# Fitting an antibody to a ridge of histidine, lysine and proline

How does an antibody grip a surface where charged side chains sit among small hydrophobic patches and exposed backbone? It has to cover the nonpolar atoms without burying polar groups that lack partners. Here that surface belongs to 2,4-dihydroxyhept-2-ene-1,7-dioic acid aldolase from Rhodobacterales, and the binder is an antibody Fv. All structures and binding outcomes below are computed, and none has been measured.

Target sequence: MLTASAYLETANGSKYLQQLCKHFAHKVPVEYDATSAKAAMPAGPATMQADENGLHMVVTAEDDATMKRAKFVFEDHLKKFAFREPFDSLDWTDGTAGEAAA

Starting antibody: VH: EVQLVQSGAEVKKPGASVKVSCKASGYTFTRHVMHWVRQAPGQGLEWIGGIIPKYGDAKYRQKFQGRVTMTADTSTSTVYMELSSLRSEDTAVYYCARDSYIRLSGYWVVVIDVWGQGTLVTVSS VL: DVQVTQSPSSLSASVGDRVTITCRSSQSLIDYFFLPTLSWYLHKPGKAPQLLIYEASNRASGVPDRFSGSGSGTDFTLTISSLQPEDFATYYCMQDYDDPYTFGQGTKVEIK

Structure prediction before any mutation:
Amino acid sequence: MLTASAYLETANGSKYLQQLCKHFAHKVPVEYDATSAKAAMPAGPATMQADENGLHMVVTAEDDATMKRAKFVFEDHLKKFAFREPFDSLDWTDGTAGEAAA
Amino acid sequence: EVQLVQSGAEVKKPGASVKVSCKASGYTFTRHVMHWVRQAPGQGLEWIGGIIPKYGDAKYRQKFQGRVTMTADTSTSTVYMELSSLRSEDTAVYYCARDSYIRLSGYWVVVIDVWGQGTLVTVSS
Amino acid sequence: DVQVTQSPSSLSASVGDRVTITCRSSQSLIDYFFLPTLSWYLHKPGKAPQLLIYEASNRASGVPDRFSGSGSGTDFTLTISSLQPEDFATYYCMQDYDDPYTFGQGTKVEIK
């Protein structure tokens, strides 16, 4: 299971988290509150954490092709909700703290 | 076995309300969105809206906004659709329908594939 | 709203014929994974609709090989390679790309 993470600097982290989760919950199982989320996304489990400085996102997938799609899903939807704060792309870091060695 | 069993046929007068039930069994009720779709005589299928049973959060097609209410009772695994201010054009067969998750290589998809048997609602003077 | 339009509205065919039904979307259908969010349903009077095809081209479980779907973007096709007597029904395409979910107007297939 591959893992990737990204962070968006914004004062609206909680707002975007909740908008994303409300949208995704009509498609996939989601558990969320104002600052944290777990979503059973098509490619694999995803999580989000929001604080006053921004929104942290973690996605998972079984292979590189599916990981590319998992990243796109978050970027595409976040861009639509953040239309007043446009950004070009997220800076994804592959692997996260505590990722199991292969 | 996944099953959706709907309440029986109803005859109503214009201006009344109707509440159709859909009892689910054979799966974890709170993990799937439930949709409502209708078909008027001689017409095609029309999506009315859907509800997330876990949160009770519903979304409705705009033409029904203000007249339709969807609720879920997790203790009985039952979804309800109530349509008010009935008109003759609301005469239709009403279906509940559940999302299913289908595993593909490396990902899964959601699709509406499990349907109730339908409930005929007739609105006539 | 995303509109989907079917053609033809009805057709008559003989057992063994190849039948083609088209569905055109008012905008491109792309889901989370750049796959079409277009499904096909079979509906007979007095029965619940039955899923045939999902994601434009995947057969649902238990659906015979004679049913196939194709297309992407805005143009989609359901094909019945060799029509059987039990295939007499009305067929609907549906998009679930965006709210509200919408169905085509239906195609009634009558067996001669």
């Amino acid at each position: 299971m591959l893992t990737a993470s990204a962070y968006l600097e914004t004062a609206n982290g909680s707002k975007y988290l909740q908008q994303l989760c409300k949208h995704f919950a009509h498609k996939v199982p989601v558990e969320y509150d104002a600052t944290s989320a777990k979503a059973a996304m098509p490619a694999g489990p995803a999580t989000m954490q929001a604080d006053e400085n921004g929104l942290h996102m973690v996605v998972t997938a079984e292979d590189d092709a599916t990981m590319k799609r998992a990243k796109f899903v978050f970027e595409d939807h976040l861009k639509k909700f953040a239309f007043r704060e446009p950004f070009d792309s997220l800076d994804w870091t592959d692997g996260t703290a505590g990722e199991a060695a292969a | 076995e996944v099953q959706l069993v709907q309440s029986g046929a109803e005859v109503k007068k214009p201006g009344a309300s109707v509440k159709v039930s859909c009892k689910a069994s054979g799966y974890t009720f709170t993990r799937h969105v439930m949709h409502w779709v209708r078909q008027a005589p001689g017409q095609g299928l029309e999506w009315i809206g859907g509800i997330i049973p876990k949160y009770g959060d519903a979304k409705y097609r705009q033409k029904f906004q203000g007249r339709v209410t969807m609720t879920a009772d997790t203790s009985t695994s039952t979804v309800y659709m109530e349509l008010s201010s009935l008109r003759s054009e609301d005469t239709a067969v009403y279906y509940c329908a559940r999302d299913s998750y289908i595993r593909l290589s490396g990902y899964w998809v959601v699709v509406i594939d499990v349907w109730g048997q339908g409930t005929l609602v007739t609105v006539s003077s | 709203d995303v509109q989907v339009t079917q053609s033809p509205s009805s057709l008559s065919a003989s057992v063994g014929d190849r039948v083609t039904i088209t569905c055109r979307s008012s905008q491109s259908l792309i889901d989370y994974f750049f796959l079409p969010t277009l499904s096909w349903y079979l509906h007979k009077p007095g029965k619940a609709p039955q899923l045939l095809i999902y994601e434009a081209s995947n057969r649902a479980s238990g659906v015979p090989d004679r049913f196939s779907g194709s297309g992407s973007g805005t143009d989609f096709t359901l094909t019945i390679s060799s029509l059987q007597p039990e295939d007499f029904a009305t067929y609907y395409c549906m998009q679930d790309y965006d709210d509200p979910y919408t169905f085509g107007q239906g195609t009634k297939v009558e067996i001669k």

Numbering runs sequentially along each chain, without an antibody numbering scheme. Binder residues are marked heavy or light, and each mutant is built on the running best and compared with it.

## The loops around target Lys27 and Pro42

Heavy Asp99 grazes target His26, while heavy Trp108 lies against target Val28, Met41 and Pro42, hydrogen-bonding to the backbone of the latter two. What do heavy D99L and W108Y do to this CDR-H3 grip?

Predicted affinity rises, and both mutations carry forward. Heavy Leu99 rests on target Lys27. Heavy Tyr108 keeps the old packing, adds target Ala40 and moves a hydrogen bond from Met41 to the Ala40 backbone. Better nonpolar coverage may explain the gain, but neither mutation can be credited alone.

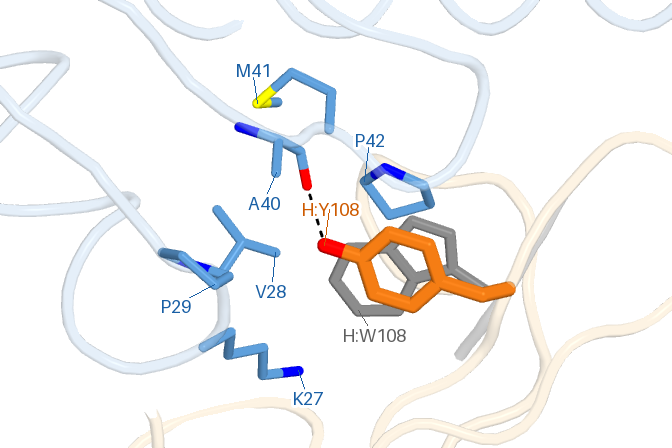
Heavy W108Y near target Val28, Ala40, Met41 and Pro42, with the old side chain gray, the new one orange and the target blue. Only one of the repeated predictions is pictured each time, with dashes for its possible hydrogen bonds; some don't hold up in repeat predictions, and the text doesn't count them.

Light Phe33 covers target Met41, Pro42 and Val73, and light Tyr101 just reaches target Lys27. How do light F33Y and Y101D fare?

The pair makes predicted affinity fall. No reliable pose emerges, so the cost could lie in a hydroxyl on a greasy patch, a lost ring, or both.

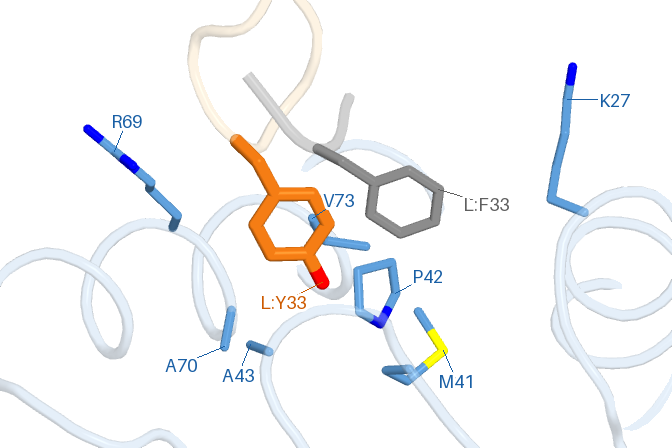
Light F33Y beside target Met41, Pro42 and Val73.

Heavy Tyr101 rests on target Pro29. What follows from heavy Y101N?

Predicted affinity falls, and the complex cannot be modelled with confidence. Aromatic faces pair well with proline rings, and a small amide is probably a poor substitute.

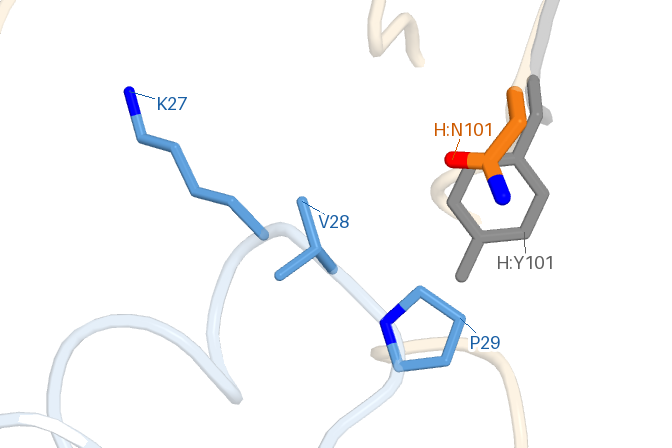
Heavy Y101N near target Lys27, Val28 and Pro29.

## The ridge from target Ala25 to Pro29

In CDR-H2, heavy Ile52 contacts target Ala25 and His26. What happens when heavy I52V trims away one carbon?

Predicted affinity rises, giving a new running best. Valine keeps both contacts, while light Tyr32 gains target Phe72 and light Phe34 gains target Pro42. The smaller side chain may let the whole antibody settle more snugly.

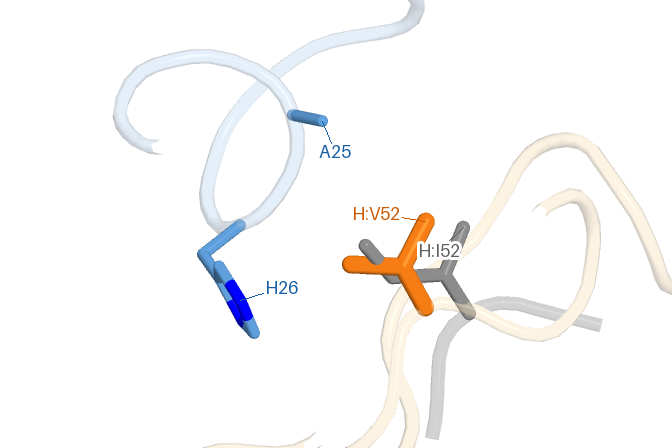
Heavy I52V beside target Ala25 and His26.

Light Tyr101, in CDR-L3, now leans on target Lys27. What does light Y101S do?

With serine, predicted affinity falls. It has no stable target contact, although light Asp96 gains a salt bridge to target Lys27. That bridge apparently cannot replace the ring's packing or its support of nearby loops.

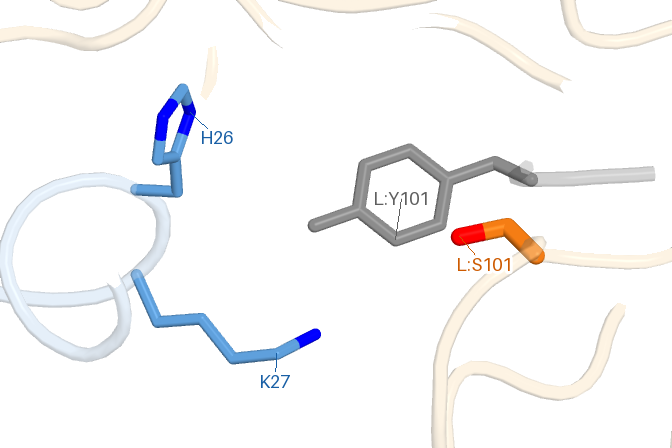
Light Y101S near target His26 and Lys27.

Heavy Tyr101 still covers target Pro29, and light Leu35 brushes target Arg69. What comes of pairing heavy Y101V with light L35F?

Predicted affinity falls sharply, with no trustworthy pose. Losing the ring over the proline is a plausible cause, though the larger phenylalanine may contribute.

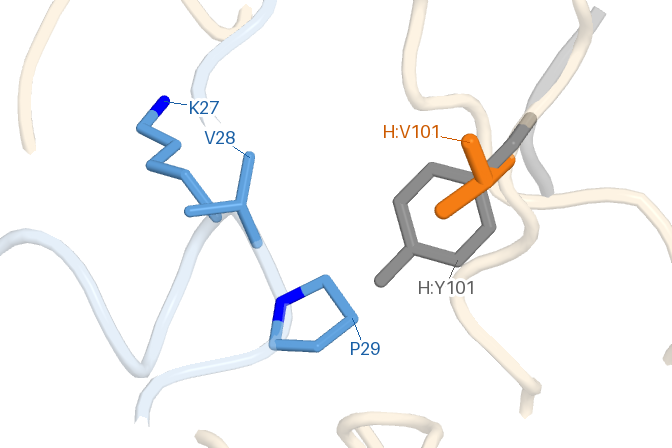
Heavy Y101V near target Lys27, Val28 and Pro29.

What if heavy Y101T alone changes the side chain on target Pro29?

The fall in predicted affinity is steep, and the pose is uncertain. Like asparagine and valine, threonine lacks a broad flat face, which suggests that this position needs one.

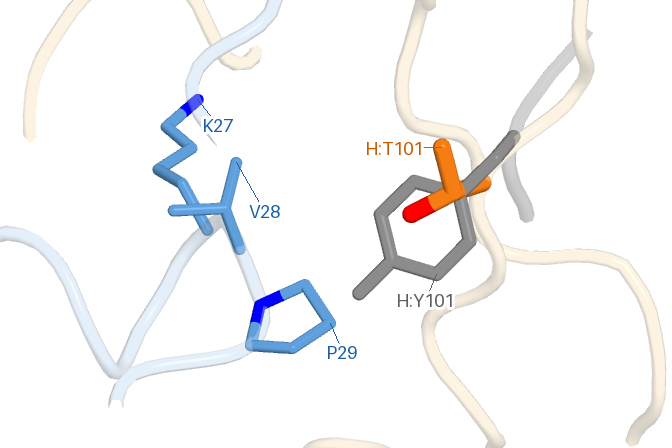
Heavy Y101T near target Lys27, Val28 and Pro29.

Light Tyr97 hydrogen-bonds through its backbone to target Lys27. How does the design respond to light Y97K?

Predicted affinity rises, and the mutation is kept. The new lysine has no persistent target contact, but light Tyr32 gains packing against target Val73 and Asp76 and a hydrogen bond to the latter. Meanwhile, light Phe33, Phe34 and Tyr101 release target Met41, Pro42 and Lys27, respectively. Any benefit seems indirect, perhaps through a shift of the light loops.

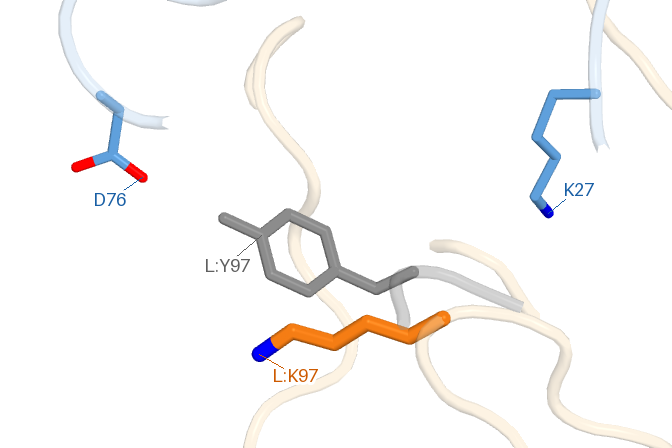
Light Y97K with target Lys27 and Asp76.

Heavy Val33, in CDR-H1, sits against target His26. What is the effect of heavy V33Y?

Predicted affinity falls a long way. There is no dependable pose, but tyrosine may be too large for the space beside the histidine.

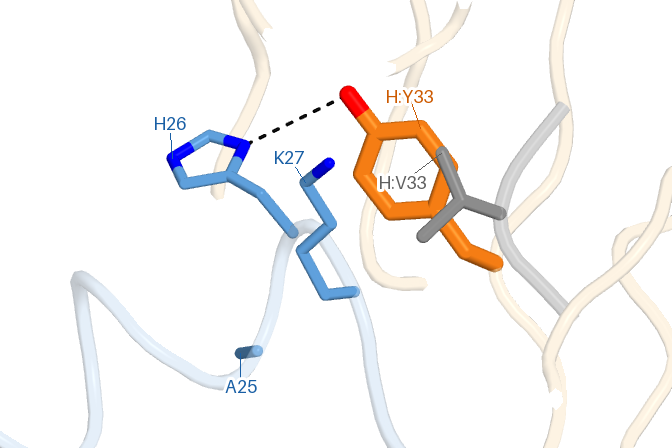
Heavy V33Y beside target Ala25, His26 and Lys27.

## The target's exposed strands

Heavy Tyr55 hydrogen-bonds to the backbone of target Val30 and Tyr32 and lies against the latter, while heavy Lys59 contacts target His26. What do heavy Y55H and K59H bring?

They bring a large fall in predicted affinity and leave the pose unresolved. Histidine may lack the reach of either original residue, but the two effects cannot be separated.

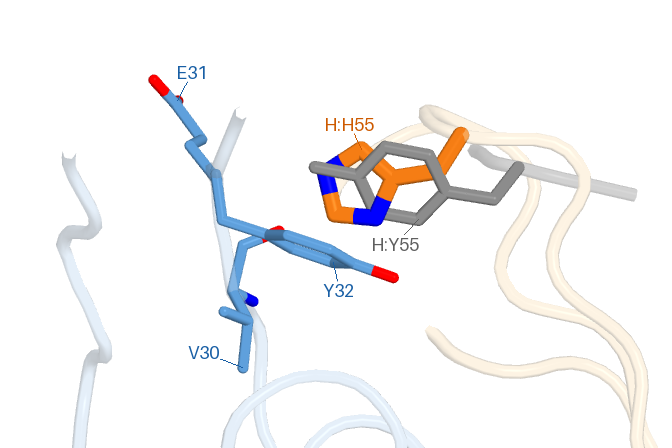
Heavy Y55H near target Val30, Glu31 and Tyr32.

Heavy Arg31 touches target Pro29. Heavy Tyr108 spans target Val28, Ala40, Met41 and Pro42, bonding to the Ala40 and Pro42 backbone. How do heavy R31S and Y108W compare?

Predicted affinity falls steeply. Serine hardly reaches target Pro29, and tryptophan retains only the backbone bond to target Pro42. Lost packing at either position could be responsible.

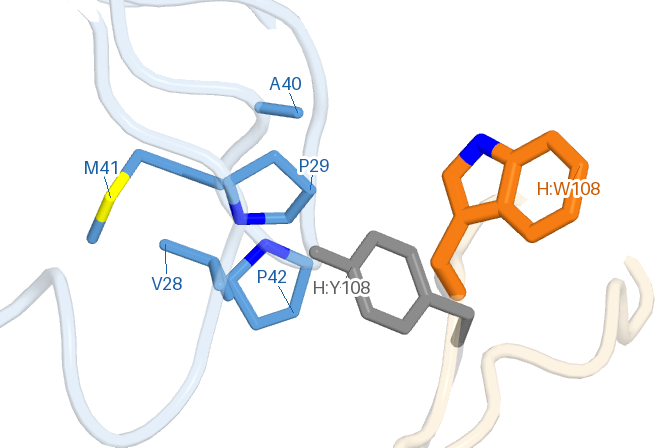
Heavy Y108W near target Val28, Ala40, Met41 and Pro42.

Starting from those same heavy Tyr108 contacts, what does heavy Y108N do alone?

Predicted affinity falls. Asparagine keeps only the backbone bond to target Pro42, and light Tyr32 loses target Asp76. Heavy Tyr101 picks up target Lys27 and Val28, which seems too little to offset the missing ring.

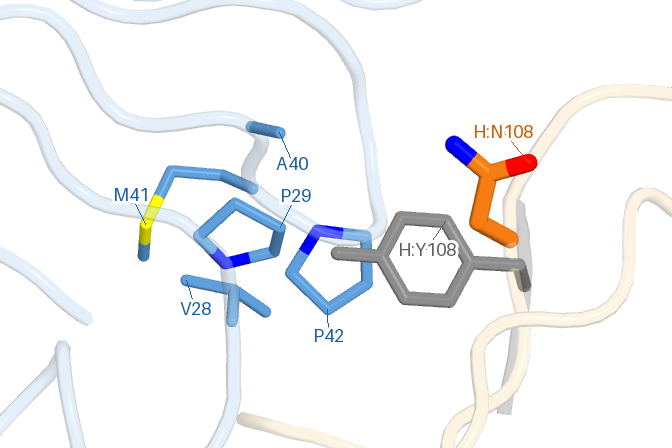
Heavy Y108N near target Val28, Ala40, Met41 and Pro42.

Heavy Y55I puts an aliphatic group where tyrosine bonds to the backbone of target Val30 and Tyr32. Which way does the prediction move?

Here predicted affinity falls. Isoleucine only skims target Ala25 and Tyr32, and its side chain cannot form hydrogen bonds, the likely reason for the loss.

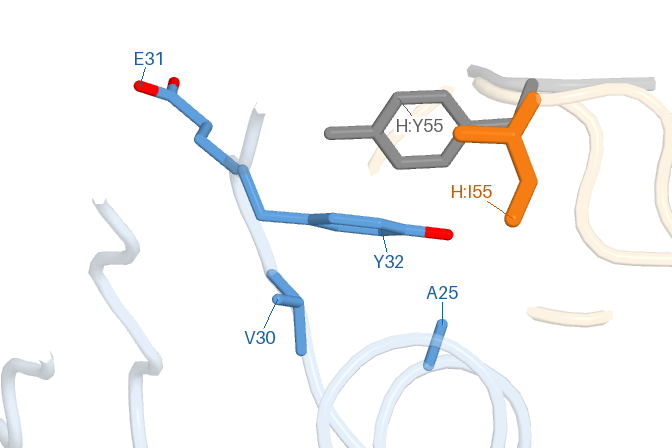
Heavy Y55I near target Ala25, Val30 and Tyr32.

## The charged rim and its neighbors

Heavy Gly106 lightly touches target Pro42, Ala43, Glu62 and Thr66. What does adding a side chain with heavy G106S do?

Predicted affinity holds about level, so the running best keeps glycine. Serine contacts target Glu62 and hydrogen-bonds to target Asp63 and Thr66, but those bonds may merely replace ones made with water.

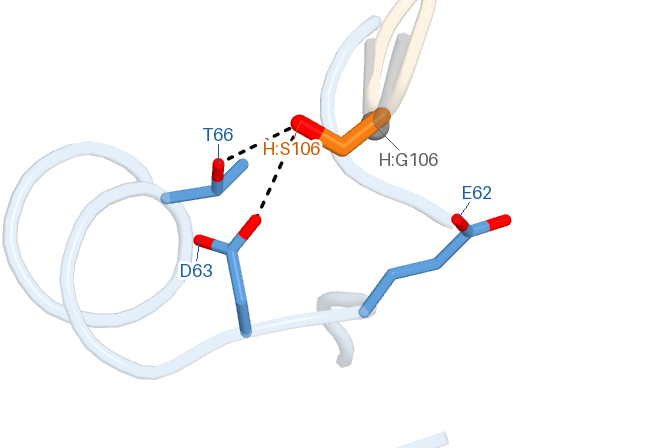
Heavy G106S beside target Glu62, Asp63 and Thr66.

Light Phe34, in CDR-L1, lies along target Arg69. What happens with light F34R?

This mutant's predicted affinity falls. The new arginine sits close to target Lys27, where like charges probably repel, and light Tyr32 loses its hold on target Asp76.

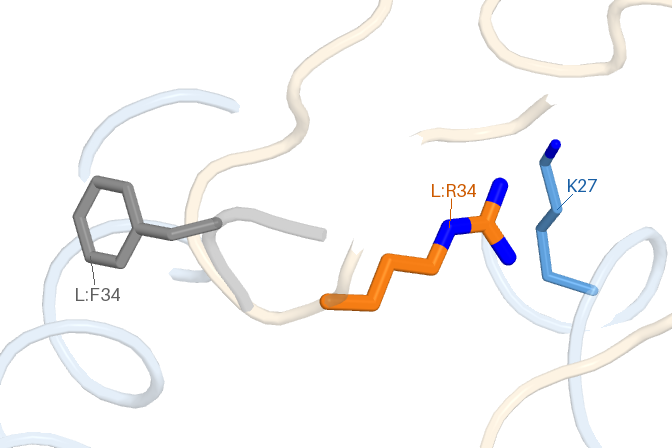
Light F34R near target Lys27, with the old binder laid onto the new pose.

Heavy Val52 contacts target Ala25 and His26. Light Phe33 nestles among target Pro42, Ala43, Arg69 and Val73, its backbone bonded to Arg69. How do heavy V52D and light F33Y perform?

Predicted affinity falls heavily, and no credible pose results. Both mutations add polarity at packing positions, so either could carry a cost for burial.

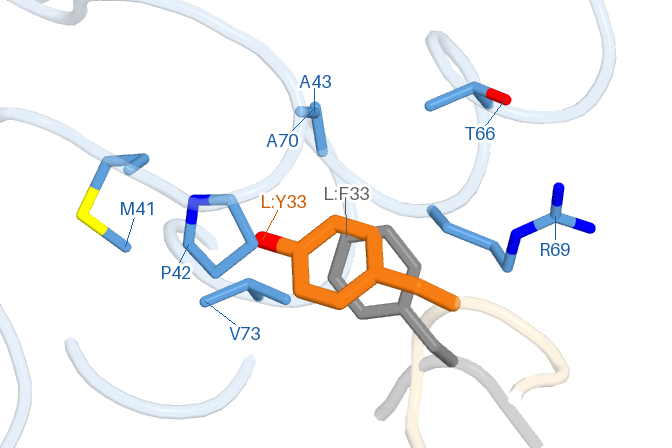
Light F33Y among target Pro42, Ala43, Arg69 and Val73.

Heavy Lys54 only grazes target Val30 and Glu31, and light Pro36 has no stable target contact. What results from heavy K54R with light P36T?

Predicted affinity rises, and both are kept. Heavy Arg54 lies against target Glu31 and forms a salt bridge, while light Thr36 makes no lasting contact. Light Tyr32 gains target His23, and light Phe33 gains target Lys27 and Val28. However, heavy Tyr55 loses its bond to target Val30, and heavy Tyr108 loses target Val28 and its bond to Ala40. The salt bridge is a likely contributor, but removing proline could also reshape CDR-L1.

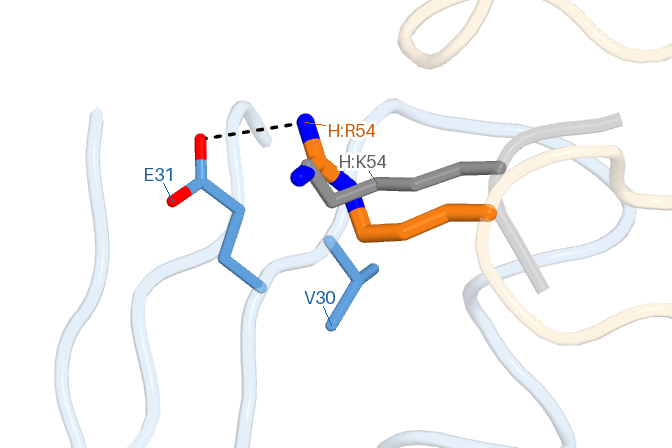
Heavy K54R beside target Val30 and Glu31.

## The interface as a whole

This mutant is the overall best, with predicted affinity far above the start. It carries heavy I52V, K54R, D99L and W108Y, plus light P36T and Y97K.

Final antibody: VH: EVQLVQSGAEVKKPGASVKVSCKASGYTFTRHVMHWVRQAPGQGLEWIGGIVPRYGDAKYRQKFQGRVTMTADTSTSTVYMELSSLRSEDTAVYYCARLSYIRLSGYYVVVIDVWGQGTLVTVSS VL: DVQVTQSPSSLSASVGDRVTITCRSSQSLIDYFFLTTLSWYLHKPGKAPQLLIYEASNRASGVPDRFSGSGSGTDFTLTISSLQPEDFATYYCMQDKDDPYTFGQGTKVEIK

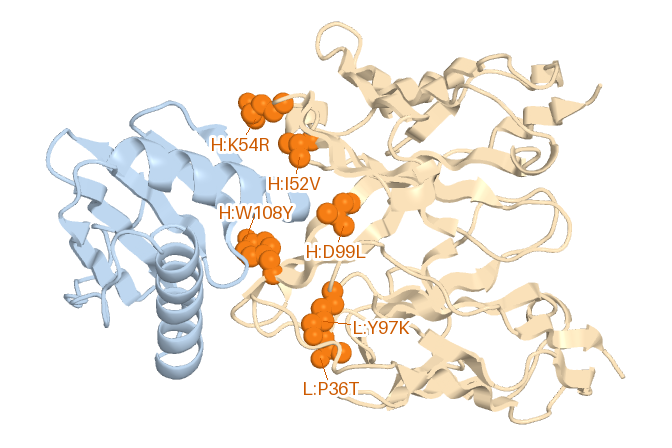
The final complex, with the target pale blue, the binder pale orange and side chains that differ from the start as orange spheres.

The predictions favor small nonpolar side chains at heavy 33 and 52 beside target His26, an aromatic ring at heavy 101 over target Pro29, and tyrosine at heavy 55 against the backbone of target Tyr32. Tyrosine is also preferred at heavy 108, although only its backbone bond persists in the final model. Heavy Leu99 on target Lys27 and heavy Arg54 on target Glu31 fit their surroundings, but each arrives with a second mutation.

On the other chain, the favored design uses light Tyr32, Phe33 and Phe34 to cover the target's helices and its Met41 and Pro42 patch, and it retains light Tyr101. Salt bridges from heavy Asp57 to target Lys22 and from heavy Arg103 to target Glu62 complete the rim, though no mutant tests them.

The predictions argue against bulk beside target His26, shrinking the interface tyrosines, bringing positive charge close to target Lys27 and, less certainly, adding polar groups at heavy 52 or light 33.